The target is the archaeal 50S ribosomal protein L38e.

Target sequence: MEVEIKEVNIMPEEITDVEKFLEIAKTRASECRIKKSGEHVKIKLRTPSKLYTLKTDSAHAEEILKQIEIEHIEM

Starting nanobody, the binder: DVQLQESGGGLVQAGGSLRLSCAASGSSVSTGLYGWWRQAPGKEREFVARIGSRGITVLADSVKGRFTISIDSAENTLALQMNRLKPEDTAVYYCFADTNGDYWGQGTQVTVSS

In silico complex, binder last:
């Protein structure tokens, strides 16, 4: 049974520390995705091993996204 | 397990160039995120550059315009081209992989003399 072949990016993690989130975006993330739901915005960073999510409002999301260099993909 | 082996470090005068190489085994350089970090004496390890799937690169602000990161899928290697080197670039340089876990090389010393 080859378990390791099937385990990619399966450990989601919610992050509230914006500075740590931006560090992950710069040093580890291959994708940045944005999901808007009413007043809430989820910014998702995918790394090879994990998915990181920061949940915020539209105004704070805009400020955070300005500091993320990789392409922003709206969902 | 992923194994990483750095090479190409050494002593160089300010303004010079070096090319670091990192040989990877146990994972393809094209399927994960690979990069370089460095650590100067008395300082914390700091990010230098990374390259992910689809070839997307990010460099630290302090090295943009001077350093270039690349991969060679055929040789399964990662490279860091370092140009216009400064004494502040003096550090041990570590190859890094984020695949199904974190993997680090043993490091290669880069010393830039003024």

Every structure and every verdict on binding below was computed, read from modelled complexes and not from an experiment. Residues are numbered sequentially along each chain.

The first variant put histidine in place of the binder's Ile56, a CDR2 residue that only grazed the target's Ser30 and Ile70. The replacement was predicted to leave the nanobody's hold on the target looser than the starting design's, so the start remained the incumbent. The model gave no placement of His56 that could be trusted. A likely reason is that a polar ring suits the neighbourhood of greasy Ile70 less well than isoleucine does.

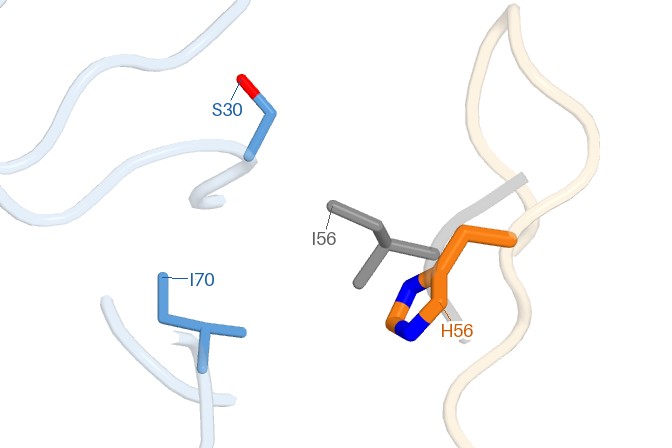
Histidine in place of the binder's Ile56, with the old side chain in gray, the new one in orange and the target's Ser30 and Ile70 in blue. Only one of the repeated predictions is pictured each time, with dashes for its possible hydrogen bonds; some don't hold up in repeat predictions, and the text doesn't count them.

Next came glutamate in place of Thr99, in the binder's CDR3. The threonine had light contact with the target's Pro48 and Ser49. Entry note: the Glu99 variant was predicted to bind the target far less tightly than the incumbent, which stayed in place. No reliable position for the glutamate emerged. Both target residues are uncharged, so a longer, negatively charged side chain probably had nothing there to pair with.

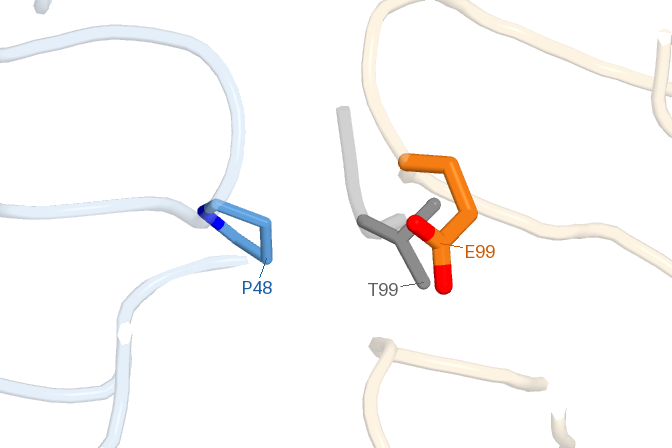
Glutamate in place of the binder's Thr99, shown beside the target's Pro48.

The next variant carried two replacements: serine for Arg50 in CDR2 and tyrosine for Phe96 in CDR3. The side chain of Arg50 hydrogen-bonded to the target's backbone at Ala25, Lys26 and Ala29 and lay against Thr27, while Phe96 rested on the target's Arg28. With both replacements present, the binder's hold was predicted to loosen greatly, and the incumbent was kept. Neither new residue could be placed with confidence. Serine is probably too short to make the arginine's contacts, but the pair was tried together, so the loss cannot be divided between them.

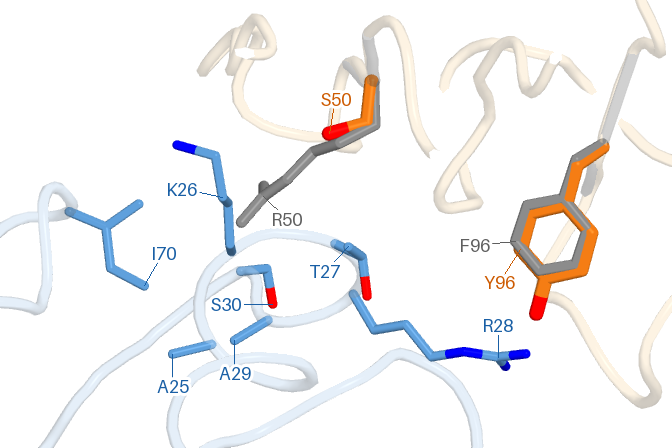
Serine in place of the binder's Arg50 and tyrosine in place of Phe96, laid onto the earlier design's pose near the target's Lys26, Thr27 and Arg28.

Arg50 was changed again, this time to threonine, along with threonine in place of Ser53. The arginine's contacts were those just described; Ser53, also in CDR2, had no steady contact with the target. Thr50 with Thr53, predicted call: much worse. The starting design was still the incumbent. The model offered no dependable view of either threonine. The short, uncharged side chain at 50 is the likelier source of trouble, given how much Arg50 was touching, though the variant does not isolate it.

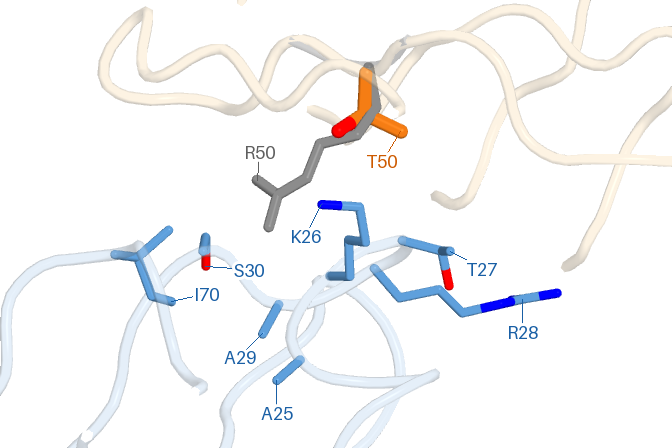
Threonine in place of the binder's Arg50, laid onto the earlier design's pose near the target's Ala25, Lys26, Thr27 and Ala29.

Tryptophan in place of Phe96 tested that position alone. The phenylalanine's one listed contact was with the target's Arg28. The replacement was predicted to leave the hold on the target much looser than before, and the incumbent did not change. Where the tryptophan would sit remained unclear. Since it is aromatic like phenylalanine, its greater size is the more likely problem.

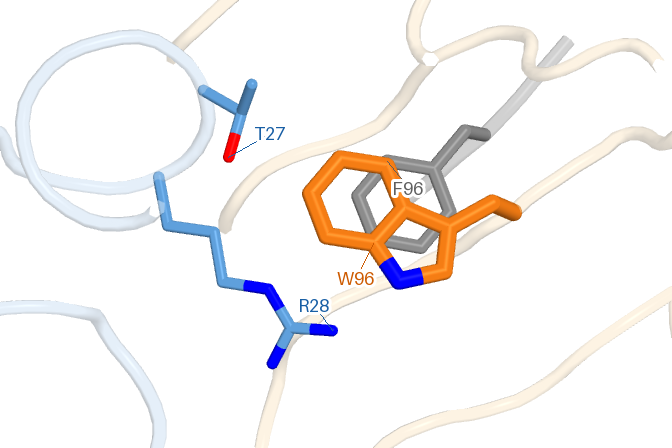
Tryptophan in place of the binder's Phe96, shown with the target's Thr27 and Arg28.

The next replacement was isoleucine for Val58, at the end of CDR2, where the valine lay against the target's Lys26. Entry note: the Ile58 variant was predicted to bind the target more tightly than the starting design, and it became the new incumbent. Ile58 kept the contact with Lys26 and added one with the target's Glu69. The extra carbon probably let the side chain cover the carbon-rich parts of both residues.

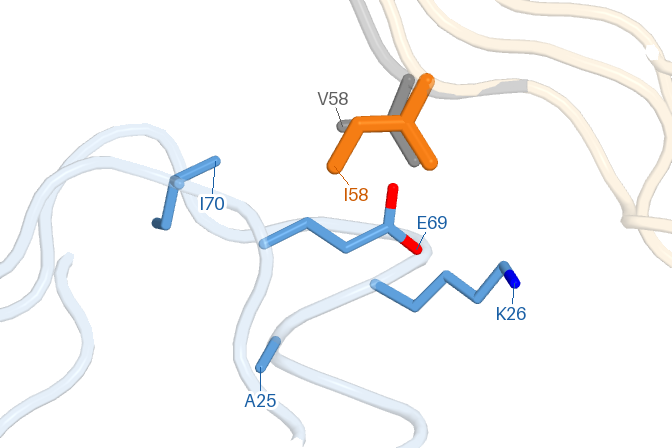
Isoleucine in place of the binder's Val58, shown with the target's Lys26 and Glu69.

With Ile58 carried forward, phenylalanine replaced Leu33 in CDR1. The leucine sat against the target's Arg28 and Pro48. With Phe33 present, the hold on the target was predicted to loosen greatly, so the Ile58 design stayed the incumbent. Phe33 did touch Arg28 and Pro48, and Thr27 as well. Meanwhile, though, the binder's Arg50 lost its contact with Thr27 and Phe96 lost its contact with Arg28. The bulkier ring apparently gained its own contacts at its neighbours' expense.

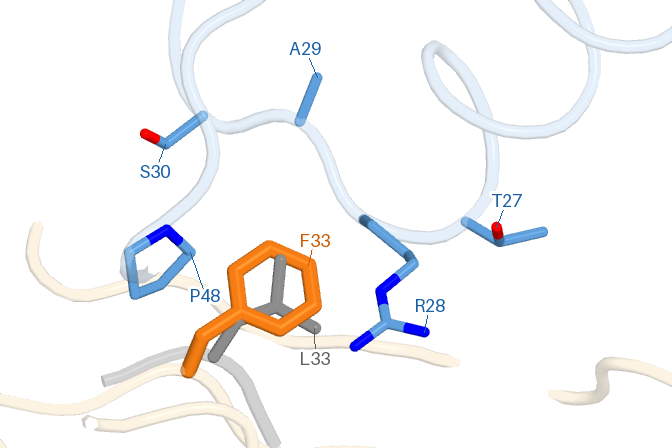
Phenylalanine in place of the binder's Leu33, shown with the target's Thr27, Arg28 and Pro48.

Tyrosine in place of Asn100 came next. This CDR3 asparagine had no steady contact with the target. Tyr100, predicted call: much worse, with the incumbent unchanged. The tyrosine had no trustworthy position, so the contacts do not explain the result. The large ring may simply have been hard to accommodate in the loop.

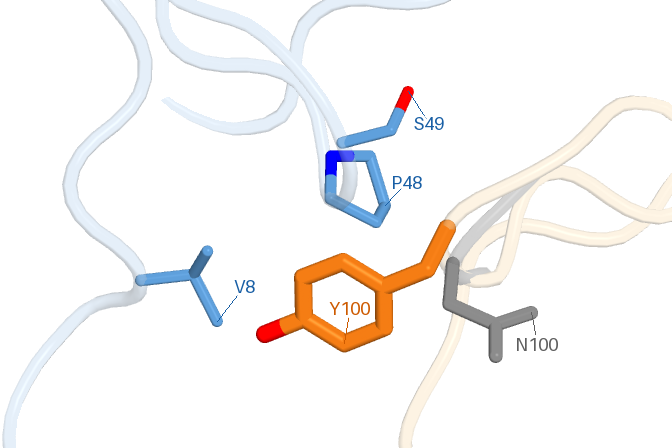
Tyrosine in place of the binder's Asn100, laid onto the earlier design's pose near the target's Val8, Pro48 and Ser49.

One position along, aspartate replaced Gly101, which had made only slight contact with the target's Ser49. The replacement was predicted to leave the binder's hold much looser than the incumbent's, and the Ile58 design was retained. The new side chain could not be placed reliably, and no contact accounts for the drop. One possibility is that it set a second negative charge right beside the binder's own Asp102.

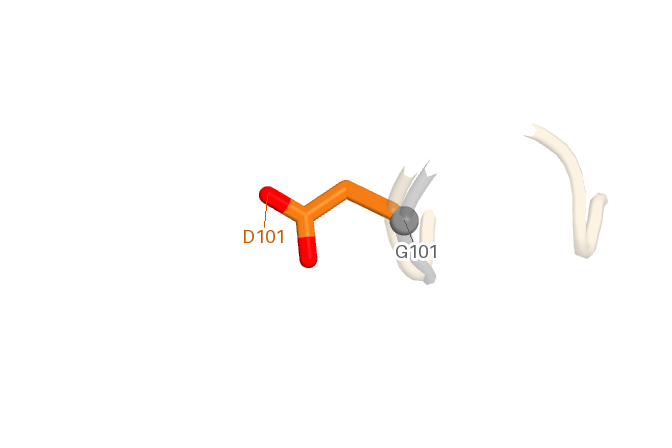
Aspartate in place of the binder's Gly101, laid onto the earlier design's pose, with no target residue close enough to be drawn.

Attention then returned to position 58, with arginine in place of Ile58, the residue touching the target's Lys26 and Glu69. Entry note: the Arg58 variant was predicted to bind the target far less tightly than the incumbent, which held its place. No firm pose came out for the arginine. It gives up a compact greasy side chain and brings a positive charge towards Lys26, which is also positive; that probably outweighed any attraction to Glu69.

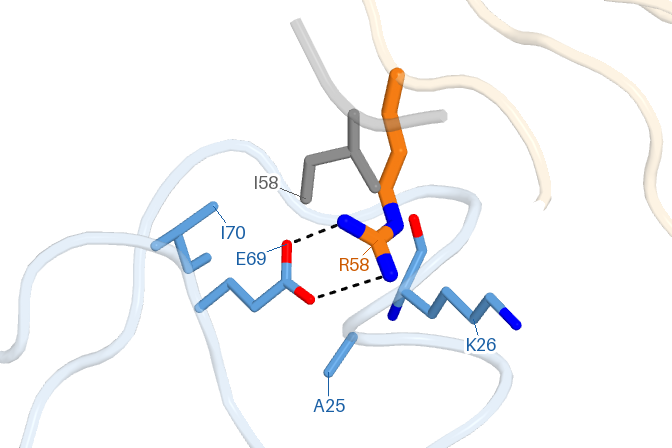
Arginine in place of the binder's Ile58, shown with the target's Lys26 and Glu69.

Phe96 was replaced once more, now by asparagine. The phenylalanine was still resting on the target's Arg28. With Asn96 present, the hold on the target was predicted to loosen greatly, and the incumbent stayed. The model was unsure where the asparagine belonged. A small polar side chain probably cannot cover Arg28 as a greasy aromatic ring does.

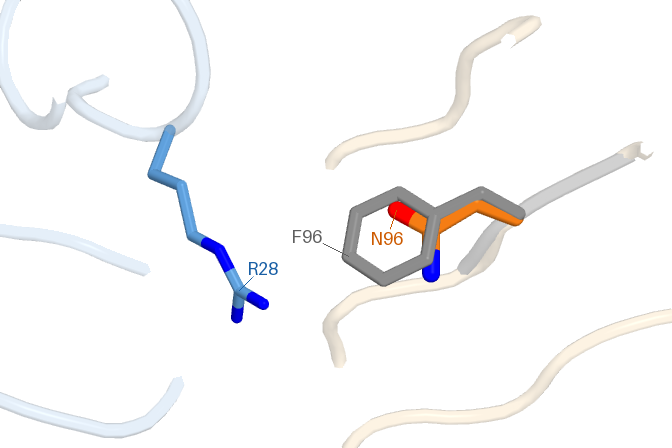
Asparagine in place of the binder's Phe96, laid onto the earlier design's pose near the target's Arg28.

The following variant combined phenylalanine for Leu59, at the edge of CDR2, with histidine for Asp102 in CDR3. Leu59 only brushed the target's Lys26, whereas Asp102 formed a salt bridge with the target's Arg28. Phe59 with His102, predicted call: better, and this pair was carried forward as the new incumbent. Phe59 still did no more than brush Lys26. His102 hydrogen-bonded to Arg28 and lay against it. Nearby, the side chain of the binder's Asp98 gained a hydrogen bond to the backbone of the target's Ser49, and the backbones of Thr99 and Ser49 became hydrogen-bonded. The new contacts cluster around His102, whose ring can both stack and hydrogen-bond, but the two replacements were never tried apart.

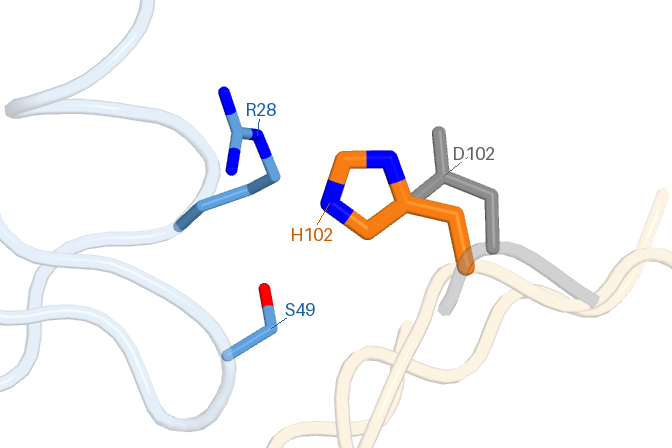
Histidine in place of the binder's Asp102, shown with the target's Arg28 and Ser49.

Against this new incumbent, phenylalanine was again put in place of Leu33, now together with alanine in place of Thr99. Leu33 touched the target's Arg28 and Pro48, and Thr99 held Ser49 backbone to backbone. The double replacement was predicted to leave the hold on the target much looser, and the incumbent was kept. Neither residue had a dependable pose. Phe33 had already done badly by itself and probably contributed here; what Ala99 added is unknown.

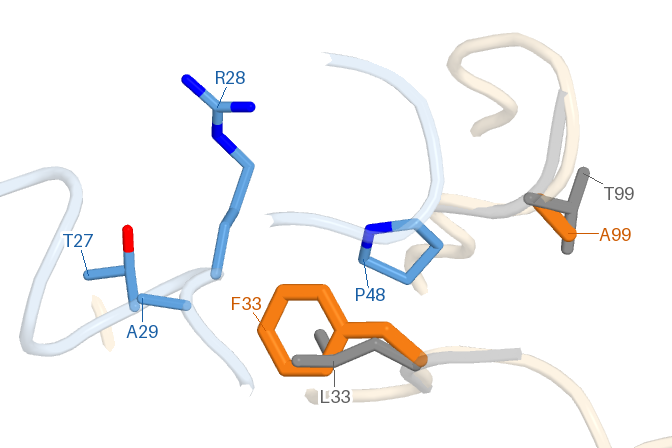
Phenylalanine in place of the binder's Leu33 and alanine in place of Thr99, laid onto the earlier design's pose near the target's Arg28 and Pro48.

Tyrosine in place of Asn100 was tried again in the new background, where the asparagine lightly touched the target's Ser49. Entry note: the Tyr100 variant was predicted to bind the target far less tightly than the incumbent, which therefore stood. This time the tyrosine could be seen, lying against the target's Val8. His102 gained a hydrogen bond to Ser49, but the backbone bond between Thr99 and Ser49 disappeared. The large ring probably found its own contact by disturbing the loop around it.

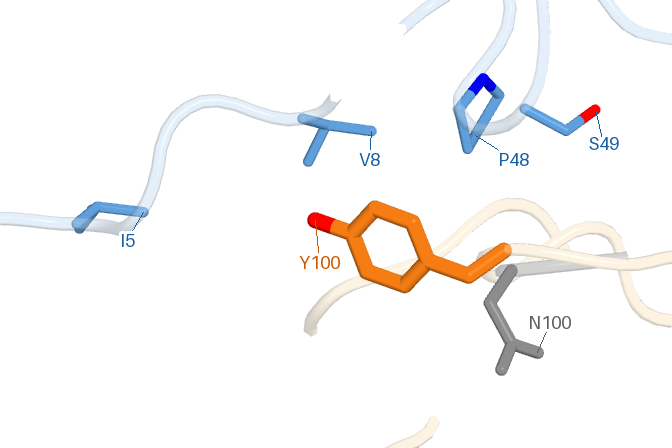
Tyrosine in place of the binder's Asn100, shown with the target's Val8, Pro48 and Ser49.

Tryptophan then replaced Arg50, whose side chain still bonded to the target's backbone at Ala25, Lys26 and Ala29 and touched Thr27. With Trp50 present, the hold on the target was predicted to loosen greatly, and the incumbent did not change. No credible placement was found. Size alone evidently does not substitute for arginine here; a bulky, mostly greasy ring probably cannot supply the same set of hydrogen bonds.

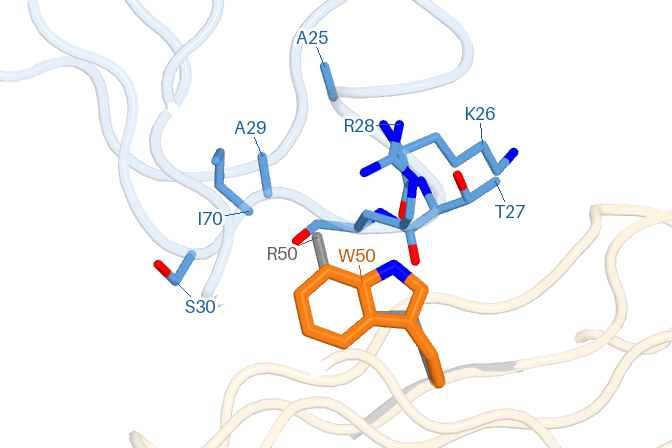
Tryptophan in place of the binder's Arg50, laid onto the earlier design's pose near the target's Ala25, Lys26, Thr27 and Ala29.

The next variant paired tryptophan for Leu33 with a return from Ile58 to valine. Leu33 touched the target's Arg28 and Pro48; Ile58 touched Lys26 and Glu69. Trp33 with Val58, predicted call: much worse, leaving the incumbent as it was. Neither side chain was placed with confidence. Trp33 may be too bulky, as Phe33 seemed to be, and Val58 gives up a little greasy surface, but the shares of the two are not separated.

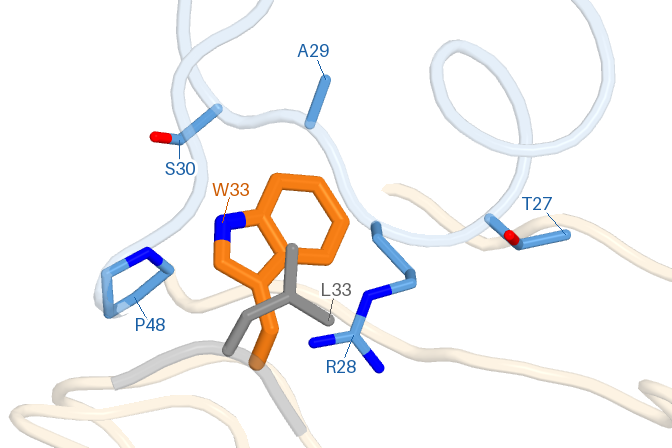
Tryptophan in place of the binder's Leu33, shown with the target's Thr27, Arg28 and Pro48.

Aspartate in place of Gly52 followed. This CDR2 glycine had no steady contact with the target. The replacement was predicted to leave the binder's hold tighter than the incumbent's, and the Asp52 design took over. Asp52 rested against the target's Ser30. Glycine has no side chain to offer, so a small polar one probably filled unused space beside a polar residue.

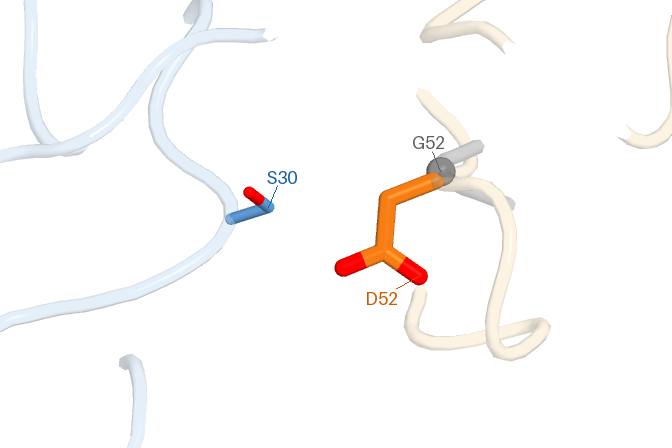
Aspartate in place of the binder's Gly52, shown with the target's Ser30.

With Asp52 in place, tyrosine replaced His102, which hydrogen-bonded to the target's Arg28 and lay against it. Entry note: the Tyr102 variant was predicted to bind the target far less tightly than the incumbent, and was not carried forward. Tyr102 still lay against Arg28, but its hydrogen bond was gone, and so was the contact between the binder's Phe96 and Arg28. The larger ring probably crowded Phe96 on the same target residue.

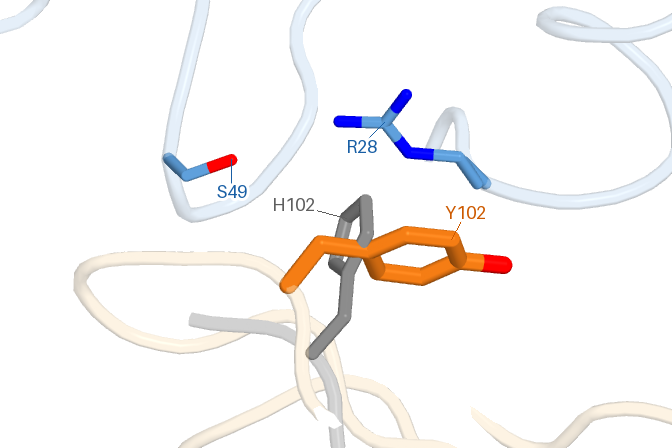
Tyrosine in place of the binder's His102, shown with the target's Arg28 and Ser49.

The last variant put arginine in place of Phe96, which rested on the target's Arg28. With Arg96 present, the hold on the target was predicted to loosen greatly, and the Asp52 design remained the incumbent. Arg96 sat close to Arg28, positive beside positive. The binder's Asp98 lost its salt bridge with Arg28 and its side-chain hydrogen bonds to Ser49. Repulsion between the two arginines probably lay behind the disruption.

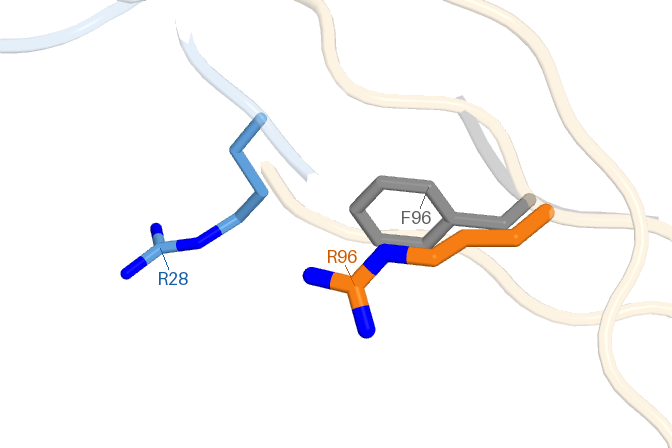
Arginine in place of the binder's Phe96, shown with the target's Arg28.

The best design overall was therefore the Asp52 variant, which also carries Ile58, Phe59 and His102. It was predicted to bind far more tightly than the starting nanobody, through an interface modelled with confidence.

Final nanobody: DVQLQESGGGLVQAGGSLRLSCAASGSSVSTGLYGWWRQAPGKEREFVARIDSRGITIFADSVKGRFTISIDSAENTLALQMNRLKPEDTAVYYCFADTNGHYWGQGTQVTVSS

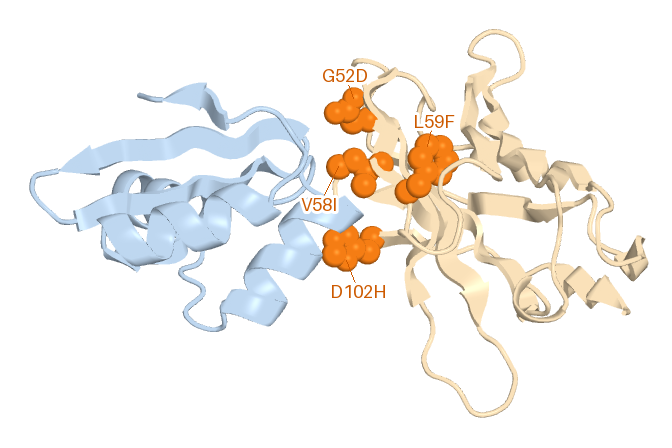
The whole final complex, with the target in pale blue, the binder in pale orange and the side chains that differ from the start as orange spheres.

What the predictions favor for this target is a close, mixed surface built around its Arg28. The binder needs a greasy aromatic of phenylalanine's size at 96: tryptophan, asparagine and arginine each failed there alone, and tyrosine failed alongside a change at 50. Asp98 supplies the negative charge that Arg28 wants and also holds Ser49. Histidine at 102 looks well suited beside them, though it arrived together with Phe59, and tyrosine was no substitute. Leucine at 33 fits against Arg28 and Pro48; phenylalanine was worse alone, and tryptophan was worse in a pair.

At the other end, position 50 calls for a long side chain able to hydrogen-bond to the target's backbone at Ala25, Lys26 and Ala29. Arginine does this, and serine, threonine and tryptophan all fared badly, the first two in pairs. Position 58 favors a compact greasy residue, isoleucine over valine, against Lys26 and Glu69, and not arginine. Asp61 and Lys64, never varied, form salt bridges with Lys26 and Glu69 and are sensible to keep. At 52, a small polar side chain reaching Ser30 helped.

The main thing to avoid is bulk or new charge in CDR3. Residues 99 to 101 touch the target mostly lightly, yet glutamate at 99, tyrosine at 100 and aspartate at 101 were all predicted to cost a great deal. A new contact is not enough by itself: Phe33 and Tyr100 each gained one while their neighbours lost theirs.